The target is a hemerythrin-like domain-containing protein from Betaproteobacteria.

Target sequence: MTNPMLSGGDAATFDDPLAMLLACHVRIRKQLATLARLERHLPEHGHDEDARAAARAILRYFDSAAVQHHEDEEASLLPRLVARAADARPLADRLLREHGELAARWRSLRPLLSGIAAAQRSVLPPKLVHDIASAYRAHIEVEESELIPLARATLPAGEIAAIGREMAERRGVAIPG

Starting minibinder sequence: MKLSFEELYAEYKRLRRLAITGKISSKTYFDKIDKLEEENNADLMEYYFDLISPFDLREAIKKYKKQ

All structures and effects on binding described here are computed predictions, not measurements.

## Step 1: F5Q

The binder's F5, in helix 1, rests against the target's M5. What happens if it becomes glutamine? F5Q is predicted to weaken binding. Glutamine only grazes the target's V173, and the binder shifts, making new contacts through I52 and P54 but losing packing against the target's A53, S64 and R60. The lost nonpolar contact with methionine may be what lets it move. The starting design remains the baseline.

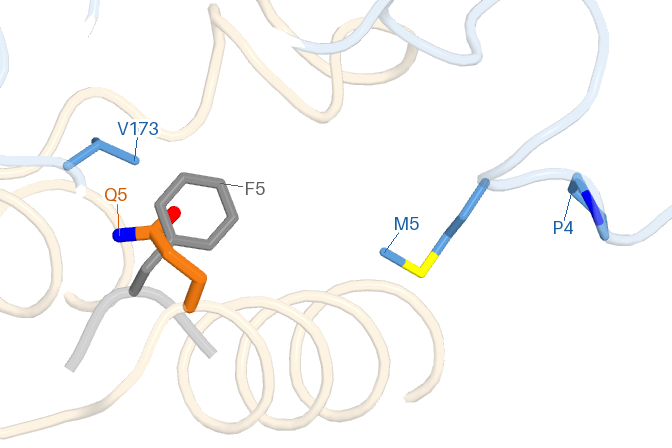
F5Q beside the target's P4, M5 and V173, with the old side chain in gray, the new one in orange and target residues in blue. Dashes in these pictures mark polar contacts in a single prediction; the text counts only contacts that most of the models share.

## Step 2: D50E

The binder's loop residue D50 forms a salt bridge with the target's K30. How does the same charge fare on a longer side chain? D50E scores below the baseline and is dropped. The bridge survives, but the binder's E46 loses its packing and salt bridge with the target's R60. Fitting in the extra length probably disturbs neighboring helix 3.

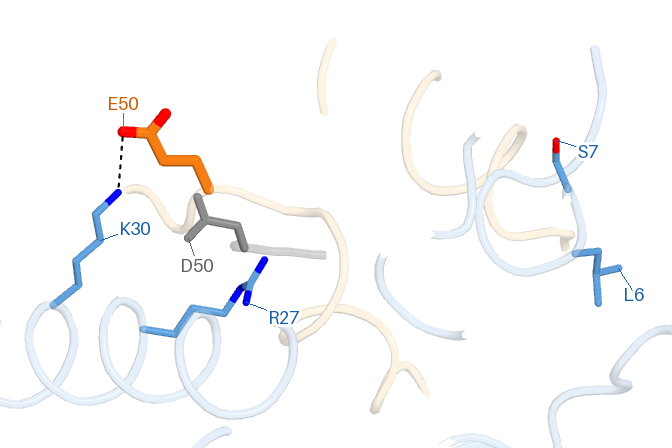
D50E with the target's L6, S7, R27 and K30.

## Step 3: D43E

In binder helix 3, D43 packs against the target's S64 and hydrogen-bonds to its Q68. What does lengthening do here? D43E leaves predicted binding about the same and is not kept. Glutamate retains the hydrogen bond and packs on Q68 instead of S64, suggesting that either acid can reach this partner.

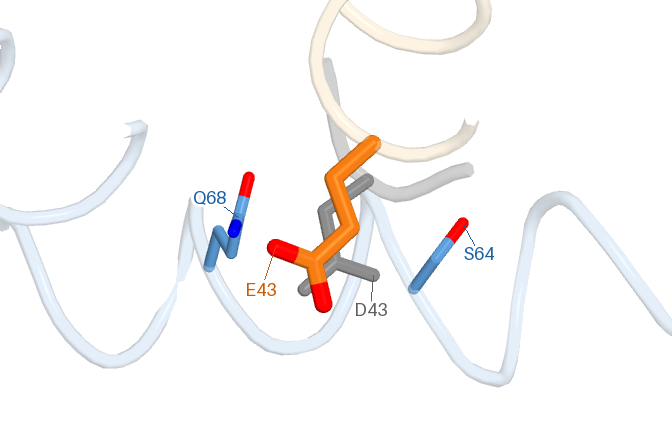
D43E with the target's S64 and Q68.

## Step 4: E37V

E37, in binder helix 2, lies against the target's R60 and forms a salt bridge with it. What comes of swapping it for a small nonpolar residue? E37V is predicted to boost binding and becomes the baseline. Valine still packs on R60, and the binder's D43 gains a salt bridge to the target's R171. Since the binder's D34 and E46 already pair with R60 in the starting design, another acid may offer less than a nonpolar neighbor for the arginine's carbon chain.

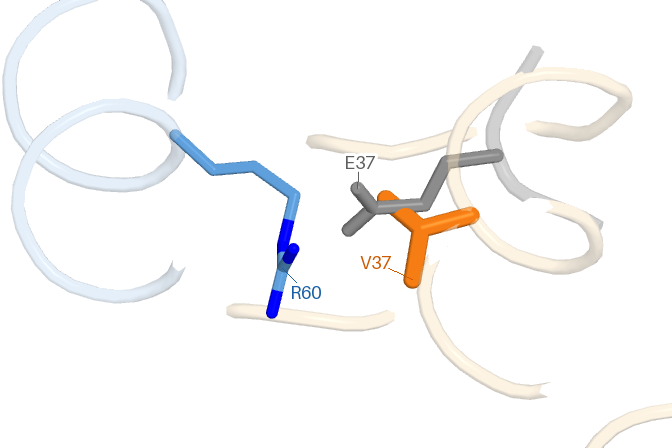
E37V with the target's R60.

## Step 5: Y9K

The binder's Y9, in helix 1, has no lasting contact with the target. Does a lysine there make a difference? Y9K scores about level with the baseline, which stays as it is. Lysine finds no steady partner either, so the position appears to lie outside the interface.

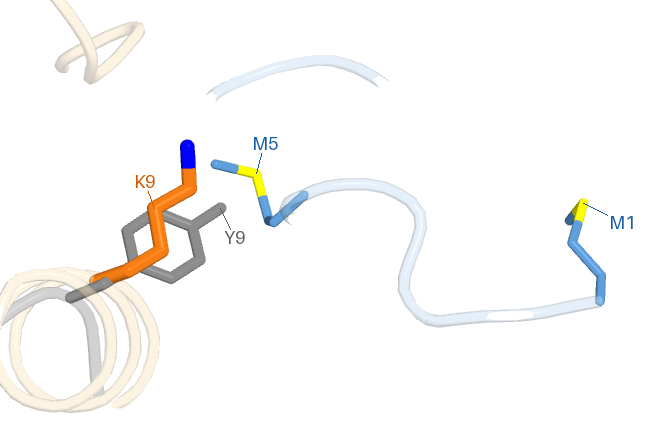
Y9K with the target's M1 and M5.

## Step 6: E46H

In binder helix 3, E46 packs against the target's R60 and Y61 and forms a salt bridge with R60. How does histidine compare? E46H is expected to reduce affinity and is set aside. Histidine touches R60, but the bridge and the Y61 contact disappear, as do the binder's links to the target's R171 through N41 and D43. Unlike the acid at position 37, this one seems to help hold the surrounding interface in place.

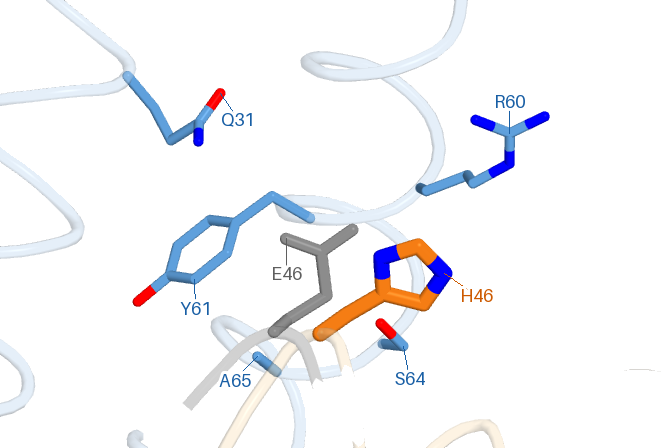
E46H with the target's Q31, R60, Y61, S64 and A65.

## Step 7: F55V

F55, in binder helix 4, sits among the target's T34, R37, L38, H41 and A54. What if valine takes its place? Predicted binding is far weaker with F55V, and the baseline stands. The binder can no longer be placed on the target with confidence. Valine is hydrophobic but probably too small to fill the pocket occupied by the ring, which suggests that F55 is an anchor.

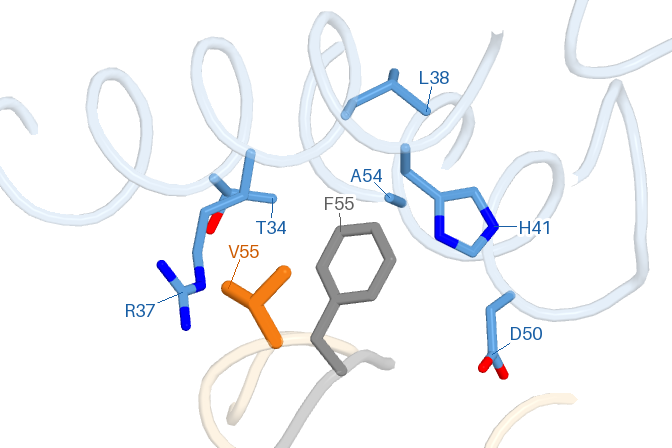
F55V with the target's T34, R37, L38, H41, D50 and A54.

## Step 8: K27L

The binder's K27, in helix 2, hydrogen-bonds through its backbone to the target's E49. Does the choice of side chain matter? K27L is predicted to diminish binding and is discarded. The backbone bond persists, while farther away the binder's Y47 loses a hydrogen bond to the backbone of the target's M20. The local contacts do not explain the result, though a positive charge near E49 may be useful.

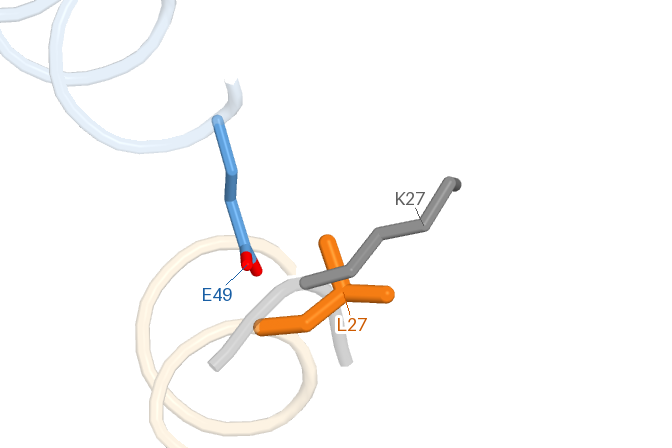
K27L with the target's E49.

## Step 9: F30M

Also in binder helix 2, F30 packs against the target's E49 and A53. How does flexible methionine do in place of the ring? F30M scores below the baseline, so phenylalanine stays. Methionine keeps the A53 contact and adds a backbone hydrogen bond to the target's R56, but the salt bridge between the binder's D43 and the target's R171 is lost. A flexible chain may seat this helix differently, at a cost elsewhere.

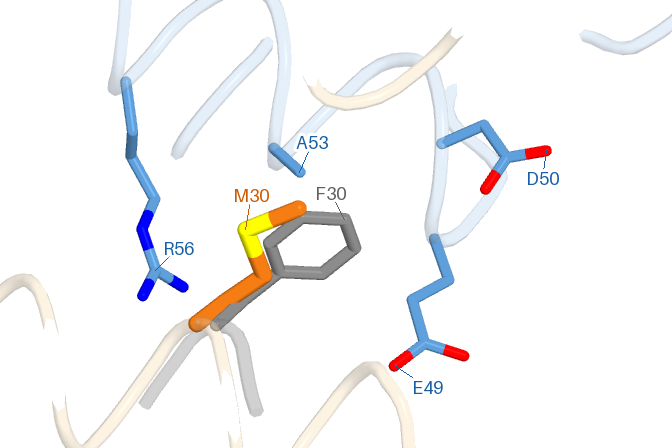
F30M with the target's E49, D50, A53 and R56.

## Step 10: F30H

What about replacing that same phenylalanine, against the target's E49 and A53, with histidine? F30H is expected to enhance affinity, and E37V/F30H becomes the baseline. Histidine packs on A53 with no new contact to account for the gain. One reading that also fits methionine is that a flat ring suits the spot, and a smaller, polar ring is more at home among the charged target residues nearby.

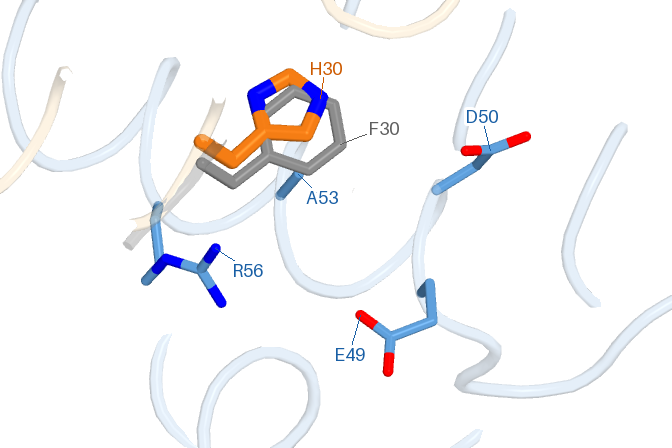
F30H with the target's E49, D50, A53 and R56.

## Step 11: S53N

The binder's loop residue S53 just brushes the target's T34. What does the larger asparagine do? S53N makes little difference to predicted binding and is not carried forward. Asparagine packs on T34 and hydrogen-bonds to it, but a new polar contact may only repay the cost of displacing water.

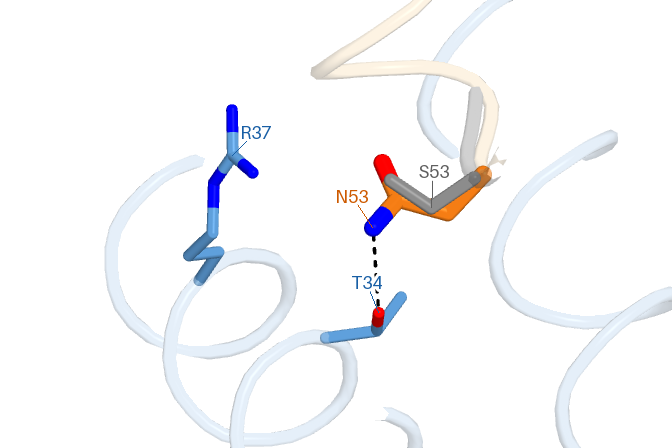
S53N with the target's T34 and R37.

## Step 12: I52P

I52, in the same binder loop, makes no steady contact with the target. How does the loop respond to proline? Predicted binding is weaker with I52P, and the change is dropped. Proline skims the target's K30, and the binder's D56 gains a salt bridge to that lysine. Proline restricts the backbone, so it may distort the loop between D50 and F55 by more than the new bridge can offset.

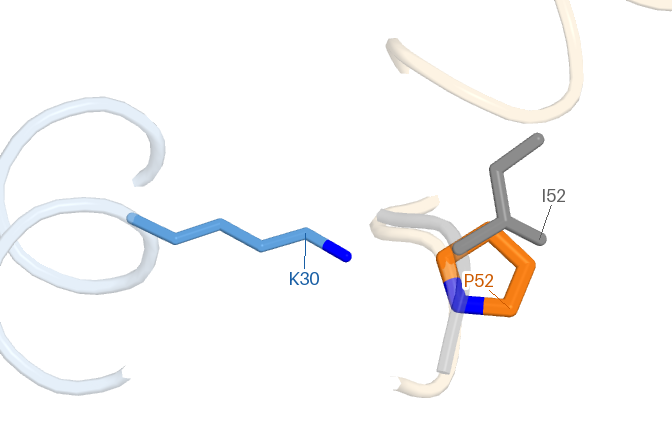
I52P with the target's K30.

## Step 13: Y48L

In binder helix 3, Y48 packs against the target's M5 and F14. What follows from trading it for leucine? Y48L scores far below the baseline and is rejected. Leucine loses that packing and only grazes the target's L6, D10 and R27, while the binder's D31 ends up near the like-charged target residue E49. Tyrosine's broad ring and longer reach are probably needed to engage this hydrophobic patch.

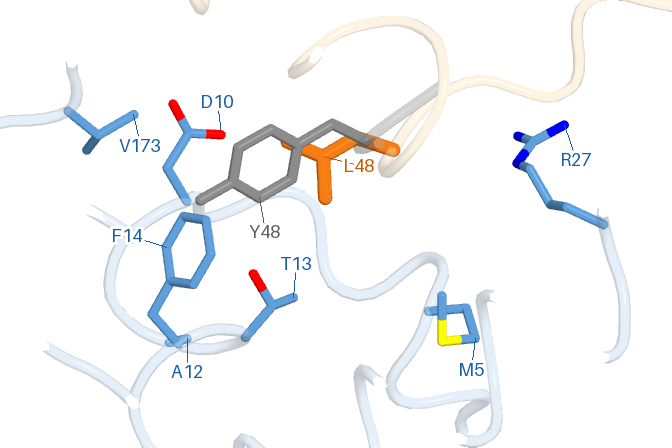
Y48L with the target's M5, D10, A12, T13, F14, R27 and V173.

## Step 14: E59K

The binder's E59, in helix 4, makes glancing contact with the target's R37. What does reversing its charge do? Expected affinity is essentially unchanged by E59K, and the baseline holds. Lysine has no steady target contact, suggesting that this position is too peripheral for its charge to count.

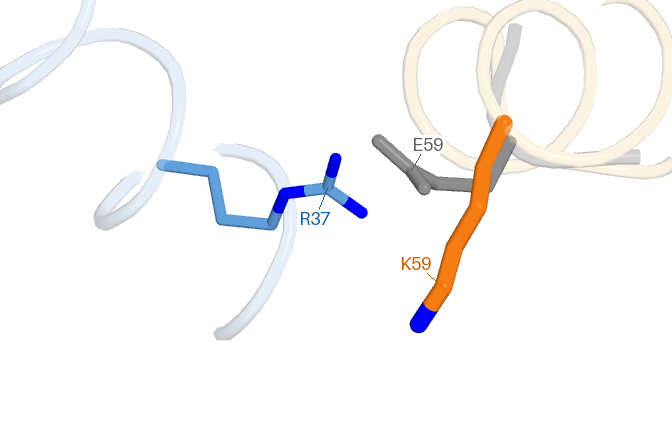
E59K with the target's R37.

## Step 15: F5K

The binder's F5 still packs on the target's M5. How does lysine fare in its place? F5K scores about the same as the baseline and is not adopted. Lysine hydrogen-bonds to the backbone of M5, packs on the target's D10 and forms a salt bridge with it. These links may make up for the missing ring, whereas glutamine, tried on an earlier baseline, found no firm replacement contact.

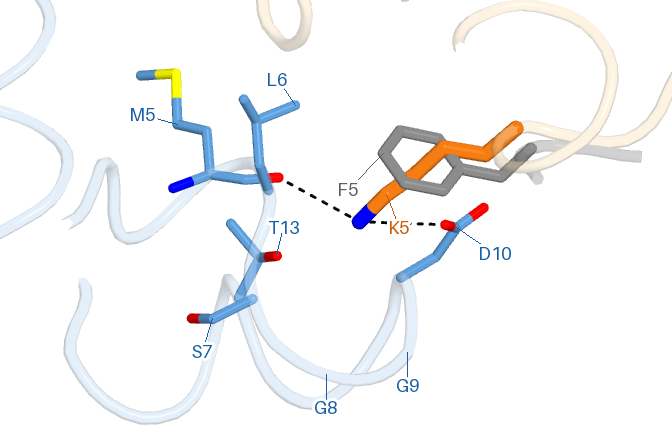
F5K with the target's M5, L6, S7, G8, G9, D10 and T13.

## Step 16: D50L

What if the binder's D50, paired with the target's K30, becomes nonpolar leucine? D50L is predicted to weaken binding greatly, so aspartate stays. Leucine finds no steady contact and the binder shifts, losing the E46 salt bridge to the target's R60 and contacts with the target's M20 and R171. Taken with D50E, this suggests that both the charge and the short length of aspartate help position the binder.

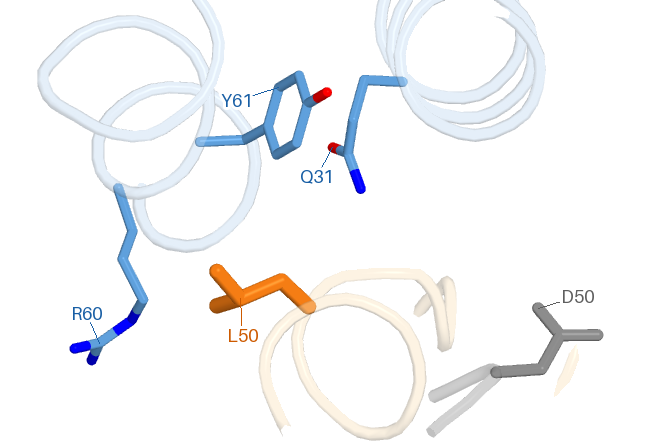
D50L, with the old binder laid onto the new pose, beside the target's Q31, R60 and Y61.

## Step 17: F49Y

The binder's loop residue F49 has no lasting contact with the target. What does adding a hydroxyl do? F49Y leaves predicted binding about where it was and is not kept. Tyrosine only brushes the target's P4, L6 and R27, probably too lightly to matter.

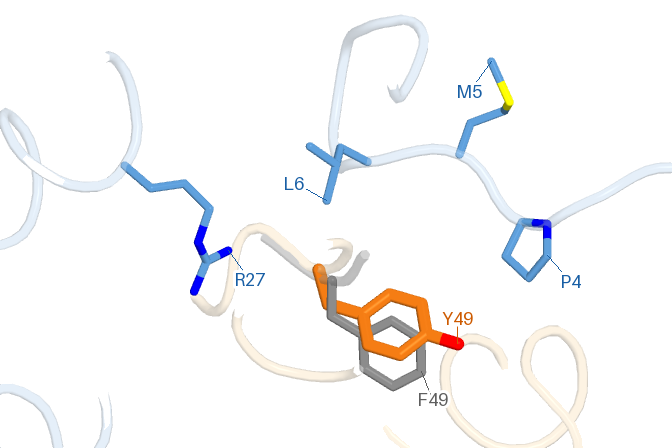
F49Y with the target's P4, M5, L6 and R27.

## The resulting design

The best design overall is E37V/F30H. Its interface is modelled with confidence, and its predicted binding is far stronger than that of the starting design.

Final sequence: MKLSFEELYAEYKRLRRLAITGKISSKTYHDKIDKLVEENNADLMEYYFDLISPFDLREAIKKYKKQ

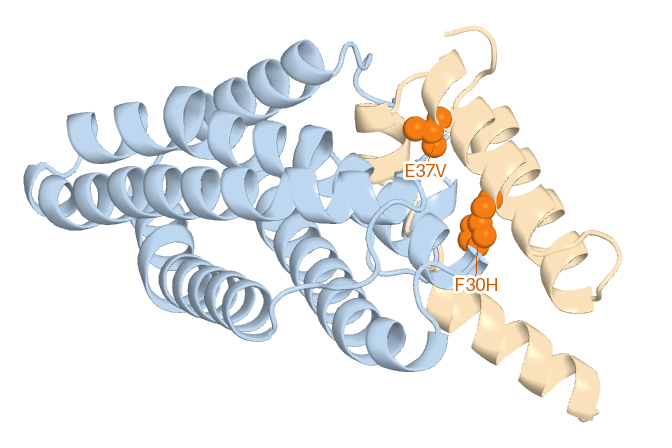
The whole final complex, with the target in pale blue, the binder in pale orange and the side chains that differ from the start as orange spheres.

## What this target wants

The predictions favor large aromatic anchors at binder positions 55 and 48: F55 in the pocket around the target's T34, R37, L38, H41 and A54, and Y48 against its M5 and F14. Smaller aliphatic replacements are very costly at both. The binder's Y47 also packs broadly, on the target's F14, M20, C24 and R171, but no step tests it.

They also favor well-placed acids, with the binder's short D50 paired to the target's K30 and its E46 to the target's R60. At binder position 37, valine against R60 is preferred to another acid. Over the target's A53, position 30 does best with histidine, ahead of phenylalanine and then methionine. Position 5 accepts phenylalanine or lysine, each of which engages the target's N-terminal segment, and position 43 accepts either acid. The changes tried at 9, 49, 53 and 59 matter little.

The predictions argue against shrinking the anchors, removing the charge at binder position 46 or 50, or lengthening D50. They also disfavor glutamine at 5, leucine at 27 and proline in the loop at 52.